The starting design is an antibody Fv directed at a bacterial acylphosphatase.

Target sequence: MDLKVRKHIYFYGRVQGVGFRYYAVQKAGQLGLAGWVRNRYDGSVEMEVEGAETDIDQMILFLQNRTYIWIEDMRVKSMSLEGEYGFYEREDE

Starting design: VH: QVQLVQSGAEVKKPGASVKVSCKAFGYDFTGRSIHWVRQAPGQGLEWVGWIFIHLAITNYAQKFQGRVTMTRDTSISTAYMELSRLRSDDTAVYYCARLKVLRGQFRGFAYWGQGTMVTVSS VL: DIQMTQSPSSVSASVGDRVTIACRASQSINNYLNWYQQRPGKAPQLLIYAASSLDSGVPSRFSGSGSGTDFTLTINSLQPEDFATYYCQQDKGKTLTFGGGTKLEIK

Computed backbone of the complex, before any changes:
């Protein structure tokens, strides 16, 4: 049984101006994940993502393996499911 | 305060393996990365590799590919570097370190362990 | 891998002197270059990040400049505590590399 989770994630490193949001939307769509991604003023990328935890982990692995993306640190909090569909870029902070 | 505390000195024979530990204090270990850097006596600094603690994603310098393994145990906030098939030119001080990131910029290796001397001699 | 070439390998200087140390990358690294000071028996200490930004607490006599492939560290008015080995290091690529070091010795 694949339980769904929803996570609020901040990504730190070389994560802006490197295709992060594009690749996140692409991969989350392939995996059937829901949520959103945006840039923050402090140089981090903020995401909420909902789906099977193994699929969320696969998306993070995919992003880390991009040529110009470098996730050095991240902060993760669990949150309540929202039951939404689709994964999209949200307007920047 | 961020602190990295490494295991003690090791003496090994050629062909053996060594596993150096790096215990992290004062921050959320699981969400961060650990880098390993070595320095042979009287020589310069040499980056060995890196582990992103979440999912244990690694990247190694080409020179060490196939001989180095970086792992971690999140339950005790500890990273490990294991180097196999040791040679005399692996004699060095091995450091763990953290690369600082702030405002979307890498701020260099701001935090270093005290170093672990590994001596490889016949 | 991006190779970092540091010159000179050693330099002798007197207290009060101005010293420059060069670092060259084998390809453009934009401003993704750090400088470290290492005293004997100690771990390296960060001086400069992003080619020219001083780390907190670093004296203003240290400065960094350059972008692309050619970088310099300048120490104005050397002090006794500045006699150490200096390393450049690039963090543009996912494989990090250091220069070979420059030993700064008292004349």
């Amino acid at each position: 049984m694949d339980l769904k989770v929803r996570k609020h994630i901040y990504f730190y490193g070389r994560v802006q101006g490197v295709g992060f949001r594009y690749y996140a939307v692409q991969k989350a769509g392939q995996l059937g994940l829901a949520g959103w991604v945006r840039n923050r003023y402090d140089g981090s990328v903020e995401m909420e993502v909902e789906g099977a935890e193994t699929d969320i982990d696969q998306m993070i692995l995919f992003l880390q393996n991009r040529t110009y993306i470098w996730i050095e640190d991240m902060r993760v909090k669990s949150m309540s499911l929202e039951g939404e569909y689709g994964f999209y870029e949200r307007e920047d902070e | 305060q961020v602190q990295l505390v490494q295991s003690g000195a090791e003496v090994k024979k050629p062909g053996a393996s060594v596993k150096v530990s790096c215990k992290a204090f004062g921050y959320d270990f699981t969400g961060r990365s650990i880098h390993w850097v070595r320095q042979a006596p009287g020589q310069g600094l040499e980056w060995v590799g890196w582990i992103f603690i979440h999912l244990a994603i690694t990247n190694y310098a080409q020179k060490f590919q196939g001989r180095v393994t970086m792992t971690r145990d999140t339950s005790i906030s500890t990273a490990y570097m294991e180097l196999s098939r040791l040679r005399s030119d692996d004699t060095a001080v091995y450091y763990c370190a953290r690369l600082k990131v702030l405002r979307g910029q890498f701020r260099g290796f701001a935090y270093w362990g005290q170093g672990t001397m590994v001596t490889v001699s016949s | 891998d991006i190779q970092m070439t540091q010159s000179p390998s050693s330099v002798s200087a007197s207290v009060g002197d101005r010293v420059t140390i060069a670092c060259r990358a084998s390809q453009s690294i934009n401003n993704y270059l750090n400088w470290y000071q290492q005293r004997p028996g100690k771990a390296p200490q960060l001086l400069i990040y992003a080619a020219s930004s001083l780390d907190s607490g670093v004296p203003s006599r240290f400065s960094g400049s350059g972008s692309g492939t050619d970088f310099t560290l300048t120490i104005n008015s050397l002090q006794p505590e500045d006699f150490a080995t200096y390393y450049c290091q690039q963090d543009k690529g996912k494989t990090l590399t250091f220069g070979g070091g420059t030993k700064l010795e008292i004349k």

Numbering runs sequentially along each chain. Binder residues are marked VH or VL, and unmarked residues belong to the target. All structures and outcomes here are computed predictions that have not been tested experimentally.

The Fv sits along the target strand running from Trp70 to Arg75. VH Gly31 and VH Ser33 pair with its backbone, while VH Trp50, VH Leu99, VH Phe106, VL Lys94 and VL Leu96 gather around Trp70. On one side, CDR-H2 reaches the helix bearing Asp57, Ile60, Leu61 and Gln64. On the other, CDR-H3 meets Tyr12, Gly13 and Asp42, and VL Asp91 forms a salt bridge with Arg14. Each mutant is compared with the reference, the best design so far, which is initially this one.

What happens when VH F52I puts a branched aliphatic side chain into CDR-H2?

Computed binding goes down sharply, and the substitution is dropped. VH Phe52 lies against Ile71, Glu72 and Met74 on the central strand. With isoleucine, the complex cannot be modelled reliably, so there are no new contacts to compare. The flat ring probably covers this surface in a way that isoleucine cannot.

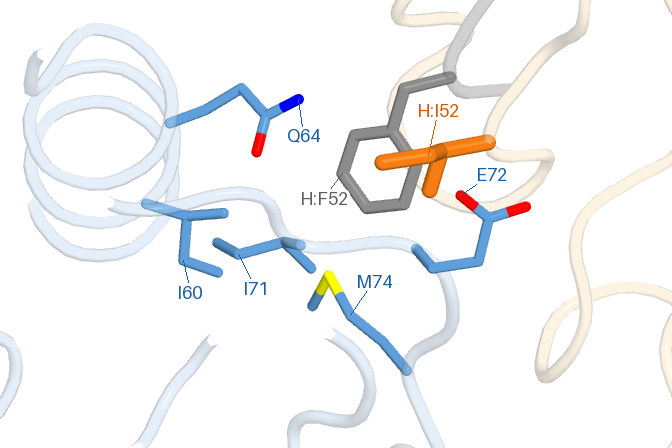
VH F52I is shown with the old side chain in gray, the new one in orange, and target Ile60, Gln64, Ile71, Glu72 and Met74 in blue. Throughout, dashed lines are the polar contacts of just the one model drawn; a bond that most other predictions lack is treated as absent in the text.

How does VL G93T, which adds a side chain in CDR-L3, fare?

Predicted binding is improved, and this mutant becomes the reference. Glycine and threonine both only graze Trp70, so contacts do not explain the gain. Threonine may help by restricting the flexibility of the loop.

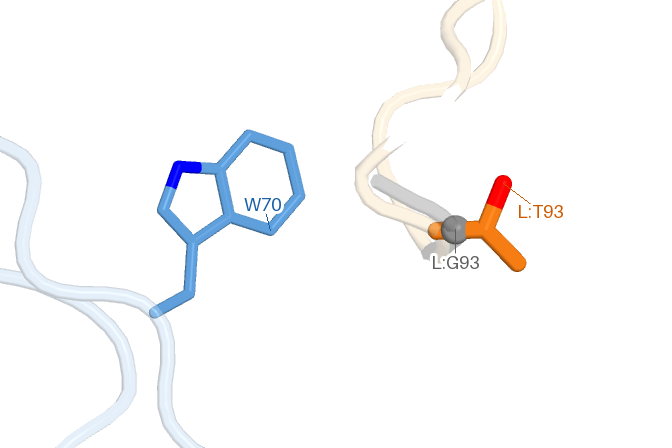
VL G93T is shown with target Trp70.

Does it matter if VH R32K exchanges one positive residue for another in CDR-H1?

Predicted affinity rises, and VH Lys32 joins VL Thr93 in the reference. Like arginine, lysine rests against Asp73 and forms a salt bridge with it, close to the positive Arg75. VH Ser33 loses a hydrogen bond to the Glu72 backbone. These contacts offer no clear cause, though the smaller charged group may be easier to accommodate beside Arg75.

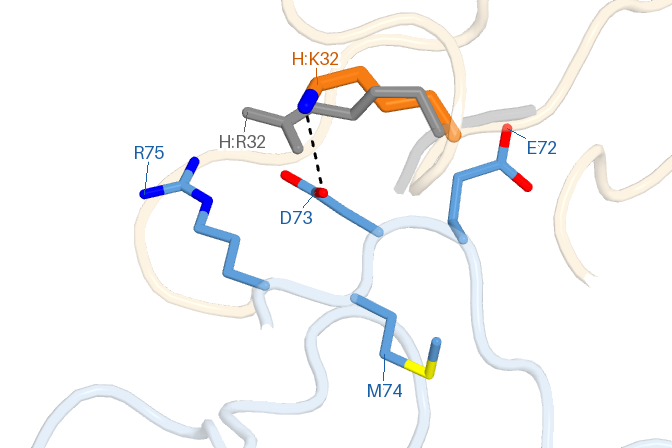
VH R32K is shown with target Glu72, Asp73, Met74 and Arg75.

What does adding a hydroxyl in CDR-H3 through VH F106Y do?

The predicted effect is strongly negative, so phenylalanine stays. Its ring nestles among Gly13, Arg14, Trp70 and Glu72, whereas tyrosine finds no consistent contact. VH Arg107 now meets Trp70 and approaches the like charge of Arg14, and VH His54 gains a hydrogen bond to Asp57. The site seems to have no suitable space for the polar hydroxyl.

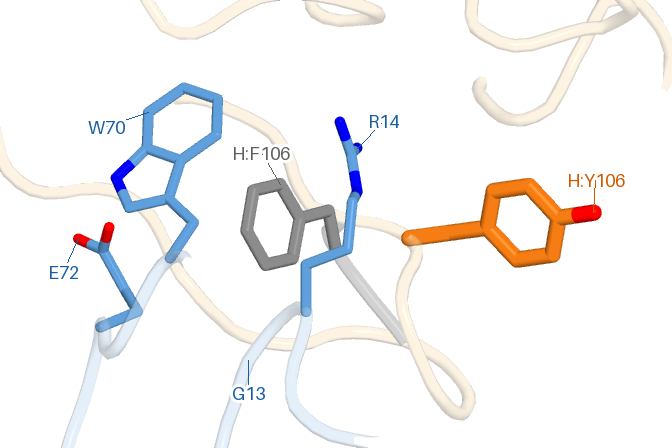
VH F106Y is shown with target Gly13, Arg14, Trp70 and Glu72.

What follows from placing an acid in CDR-L1 with VL Y32D?

Predicted binding is essentially unchanged, and the reference keeps tyrosine. Aspartate replaces the ring's packing against Arg14 with a salt bridge, while the VL Lys92 backbone loses its hydrogen bond to that arginine. The gain and the losses plausibly cancel.

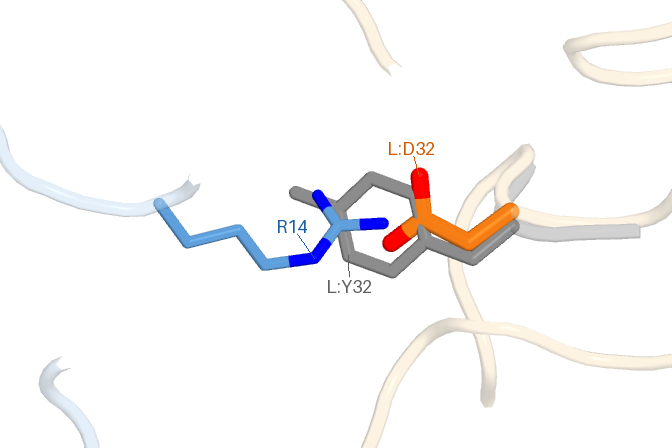
VL Y32D is shown with target Arg14.

How does VH H54Y/L99M with VL K92R, spanning CDR-H2, CDR-H3 and CDR-L3, compare?

It underperforms in silico and is set aside. VH Tyr54 keeps the histidine's contact with Met74, but leaves Ile60 for Val76 and a hydrogen bond to Lys7. VH Met99 retains Glu72 and loses Trp70. VL Arg92 lacks the backbone hydrogen bond that lysine makes to Arg14. Although VH Ser33 gains hydrogen bonds to Glu72, the losses may weigh more, and no single substitution can be blamed.

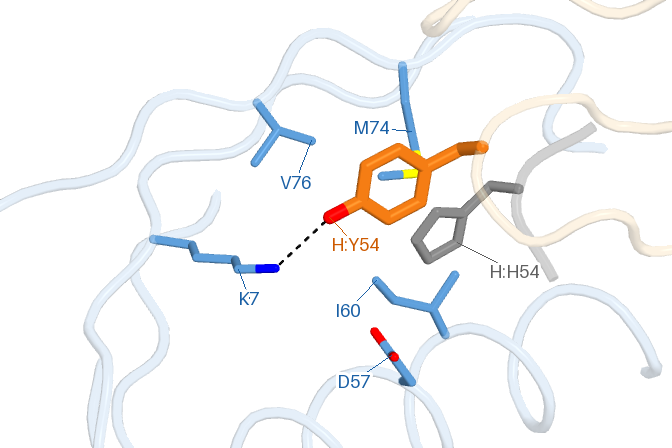
VH H54Y is shown with target Lys7, Asp57, Ile60, Met74 and Val76.

What about VH H54R on its own?

Predicted affinity falls steeply, so histidine remains. VH His54 lies across Ile60 and Met74, where helix and strand meet, while arginine gives up both and rests on Val76. A long, charged side chain appears poorly suited to this hydrophobic patch, even with VH Ser33 again bonding to the Glu72 backbone.

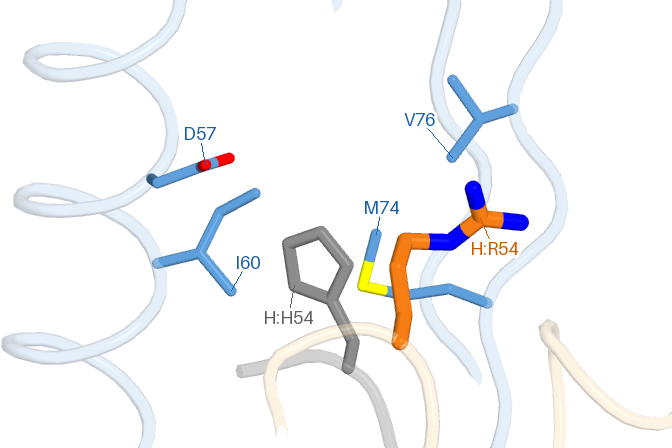
VH H54R is shown with target Asp57, Ile60, Met74 and Val76.

How does the design respond to VH L99T, a smaller, polar residue in CDR-H3?

Predicted binding is greatly reduced, and the reference stands. Leucine touches both Trp70 and Glu72. Threonine stays against Glu72 and even hydrogen bonds to it, but no longer reaches Trp70. The new bond apparently cannot replace leucine's hydrophobic bulk at the center of the interface.

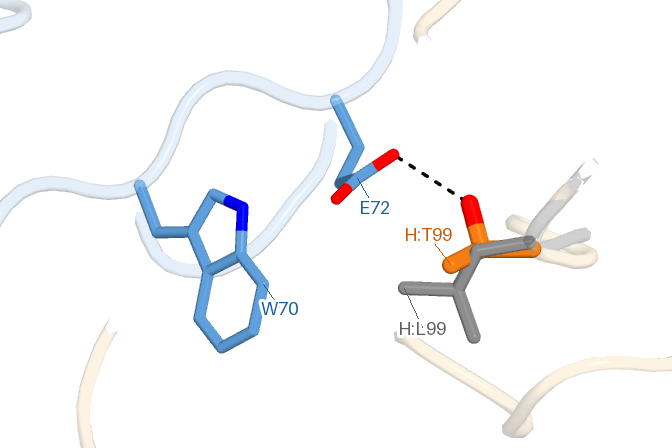
VH L99T is shown with target Trp70 and Glu72.

What comes of VH L55I, which moves a side-chain branch in CDR-H2?

Computed binding goes down, and leucine is retained. In the reference it packs against Asp57, and isoleucine adds Ile60. However, VH His54 loses Ile60 and VH Phe106 loses Glu72, while other contacts form along the strand. Branching nearer the backbone may shift neighboring residues into a poorer overall fit.

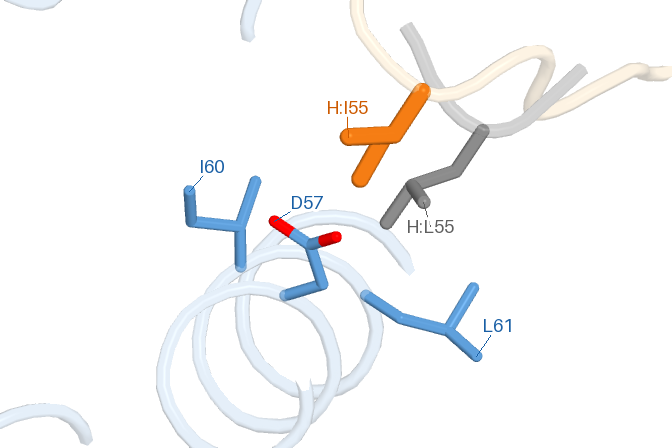
VH L55I is shown with target Asp57, Ile60 and Leu61.

What is the result of VH H35R/F52S/V101S, with one substitution in each VH binding loop?

This mutant underperforms by a wide margin in silico and is discarded. VH Arg35 gains a salt bridge with Glu72, which histidine only brushes in the reference, and also meets Trp70. But VH Ser52 loses the ring's packing against Gln64, Ile71 and Met74, and VH Ser101 loses valine's hold on Tyr12 and Glu72. Lost nonpolar surface is a likely cause, consistent with VH F52I, though the effects cannot be separated.

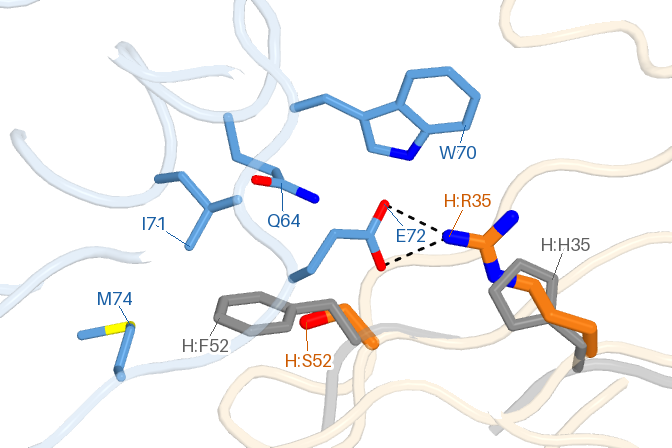
VH H35R/F52S is shown with target Gln64, Trp70, Ile71, Glu72 and Met74.

Where does VH S33Y/V101S with VL T93S leave the design?

The predicted effect is large and negative, and none of the three is kept. In CDR-H1, VH Tyr33 replaces a marginal contact with packing along Trp70 to Glu72 and hydrogen bonds to Gln64 and the Ile71 backbone. VH Phe52 loses Ile71, suggesting that the rings compete for space. VH Ser101 hydrogen bonds to Glu72 but gives up Tyr12, and VL Ser93, like threonine, hardly meets Trp70. Any of these substitutions could contribute.

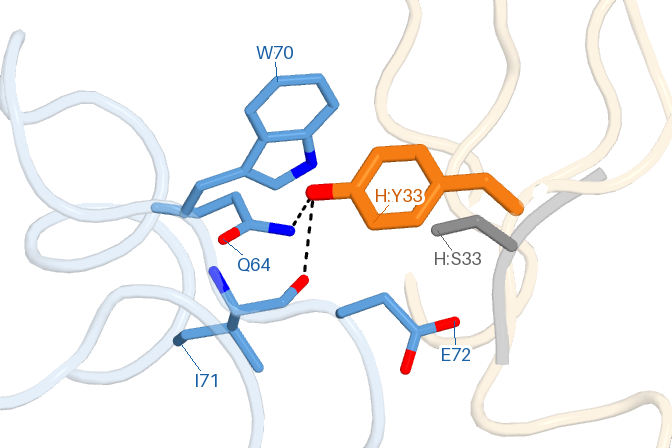
VH S33Y is shown with target Gln64, Trp70, Ile71 and Glu72.

What if VL K94Y puts an aromatic ring into CDR-L3?

Predicted affinity falls a long way, so lysine stays. VL Lys94 lies along Trp70 and hydrogen bonds to the backbone of Gln64, Arg66 and Ile69. Tyrosine merely skims Thr67 and Trp70, and the salt bridge from VH Lys32 to Asp73 also disappears. An amine on a flexible chain can satisfy several backbone carbonyls at once, which probably explains the preference.

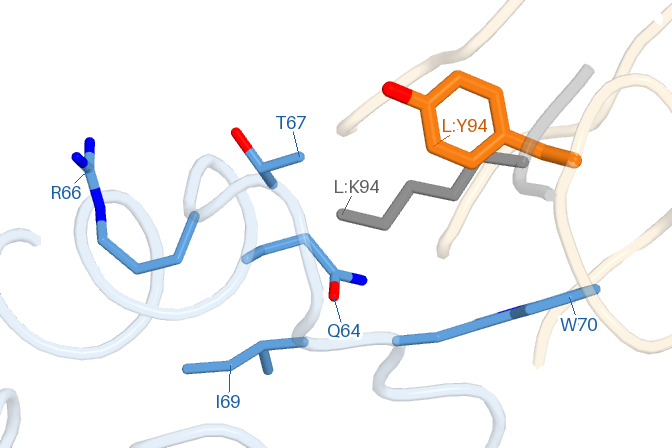
VL K94Y is shown with target Gln64, Arg66, Thr67, Ile69 and Trp70.

How does reworking CDR-H2 with VH H54Y/L55R/I57E turn out?

Predicted binding is reduced, leaving the reference in place. VH Tyr54 keeps Ile60 and Met74 and adds hydrogen bonds to Lys7 and Asp57. VH Arg55 adds a salt bridge to Asp57, and VH Glu57 sits against Leu61 and Gln64 as isoleucine does. The richer contacts do not explain the result, though one possibility is the cost of placing a charge against hydrophobic Leu61.

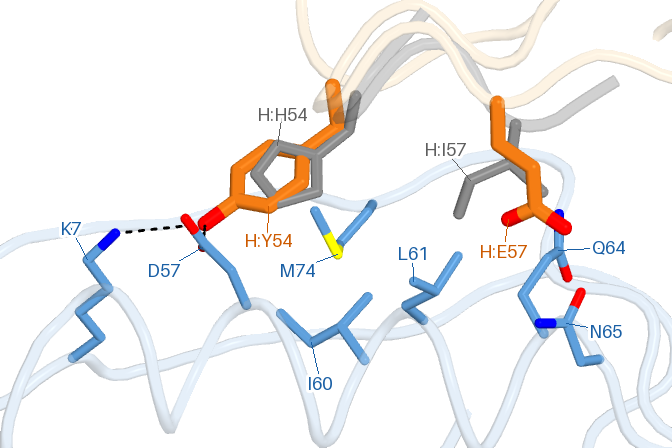
VH H54Y/I57E is shown with target Lys7, Asp57, Ile60, Leu61, Gln64, Asn65 and Met74.

What happens when VH W50R trades a large ring for a positive charge in CDR-H2?

Computed binding stays about level, and the substitution is not adopted. Tryptophan's packing against Trp70 gives way to a salt bridge with Glu72 and a hydrogen bond to the Ile71 backbone. Elsewhere, VH Ser33 gains bonds to Glu72 and VH Lys32 loses its salt bridge. The two arrangements seem to be of similar worth.

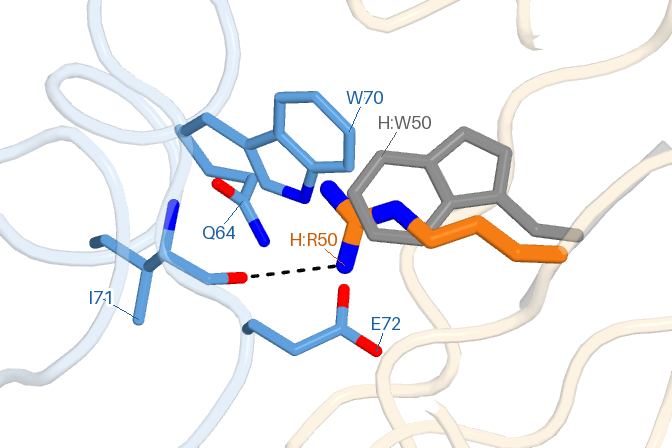
VH W50R is shown with target Gln64, Trp70, Ile71 and Glu72.

How does VH S33A/R103G with VL K92R, altering CDR-H1, CDR-H3 and CDR-L3, perform?

It outperforms the reference in silico and replaces it, carrying all three substitutions forward. VH Ser33 and VH Arg103 make only glancing contacts beforehand. Now the backbone of VH Ala33 hydrogen bonds to that of Glu72, and VH Gly103 pairs likewise with Gly13. VH His54 gains a hydrogen bond to Asp57, while VL Arg92 loses the backbone bond to Arg14. Smaller residues may let the main chains approach more closely, but the credit belongs to the set.

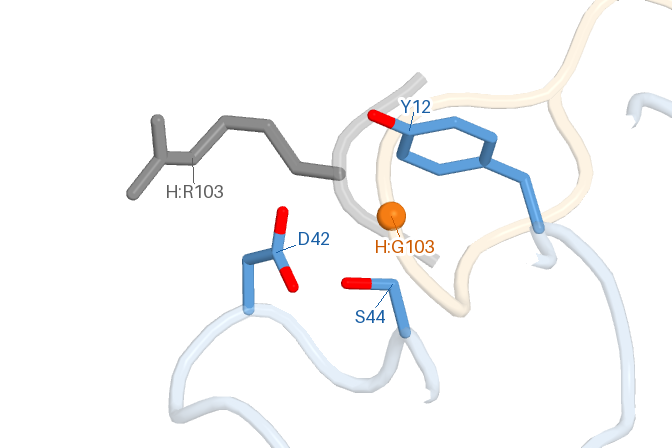
VH R103G is shown with target Tyr12, Asp42 and Ser44.

What does VH F106L, an aliphatic replacement in CDR-H3, do?

The predicted effect is roughly neutral, and phenylalanine remains. Leucine preserves the contacts with Arg14, Trp70 and Glu72, losing only Gly13. Together with VH F106Y, this suggests that the site needs a nonpolar side chain, which need not be aromatic.

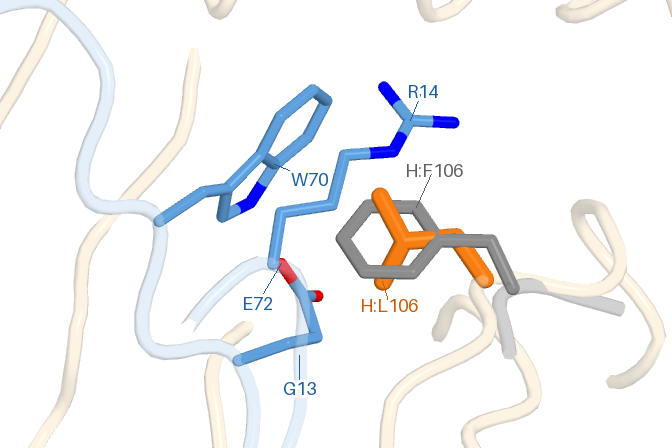
VH F106L is shown with target Gly13, Arg14, Trp70 and Glu72.

What results from combining VH H54W in CDR-H2 with VL D91R/R92Q in CDR-L3?

Computed binding goes down markedly, and the mutant is not kept. VH Trp54 preserves histidine's contacts and adds Val76, and VL Gln92 regains a backbone bond to Arg14. VL Arg91 loses aspartate's salt bridge with Arg14 and its contact with Trp70, pairing instead with Glu72, which loses its hydrogen bonds to VH Ala33 and VH His35. The charge reversal is a plausible cause, although it is not tested alone.

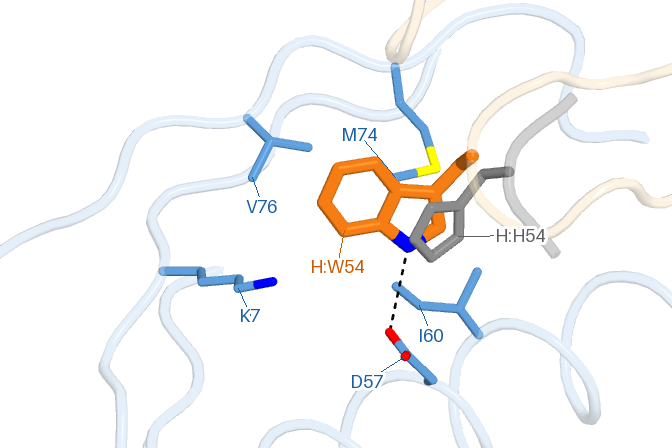
VH H54W is shown with target Lys7, Asp57, Ile60, Met74 and Val76.

The best design overall carries VH R32K/S33A/R103G and VL K92R/G93T. Its predicted binding is greatly improved over the start, and its interface is modelled with confidence.

Final design: VH: QVQLVQSGAEVKKPGASVKVSCKAFGYDFTGKAIHWVRQAPGQGLEWVGWIFIHLAITNYAQKFQGRVTMTRDTSISTAYMELSRLRSDDTAVYYCARLKVLGGQFRGFAYWGQGTMVTVSS VL: DIQMTQSPSSVSASVGDRVTIACRASQSINNYLNWYQQRPGKAPQLLIYAASSLDSGVPSRFSGSGSGTDFTLTINSLQPEDFATYYCQQDRTKTLTFGGGTKLEIK

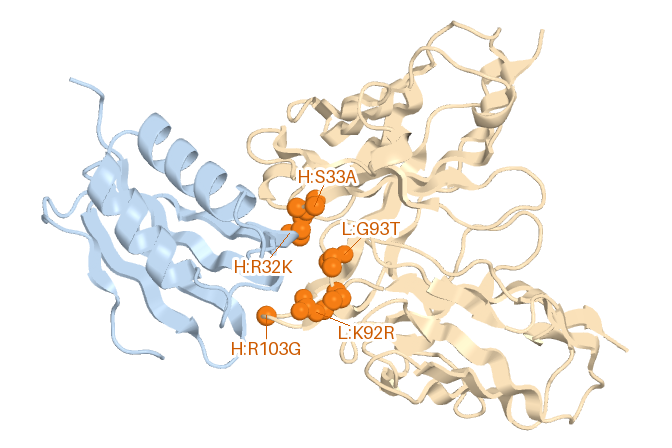
The final complex is shown with the target in pale blue, the binder in pale orange, and side chains that differ from the start as orange spheres.

The predictions favor a binder that surrounds Trp70 with nonpolar surface and pairs with the target's backbone through small residues: VH Gly31 with Met74, VH Ala33 with Glu72, VH Gly103 with Gly13 and VH Gly104 with Asp42. Single substitutions point to VH Phe52 as a flat cover for Ile71 and Met74, VH His54 as a compact ring over Ile60 and Met74, and VL Lys94 as a donor to the backbone of Gln64, Arg66 and Ile69. They also favor leucine at VH 55 and VH 99, phenylalanine or leucine at VH 106, lysine at VH 32 and threonine at VL 93. With less certainty, combined mutants support an acid at VL 91 facing Arg14 and hydrophobic residues at VH 57 and VH 101.

VL 32 and VH 50 tolerate a charge complementary to the target, without predicted gain. The changes to avoid are a polar group at VH 99 or VH 106, arginine at VH 54, and loss of the VH Phe52 ring or the VL Lys94 amine. On this surface, extra hydrogen bonds and salt bridges from side chains do not improve predicted binding when they come at the expense of existing packing.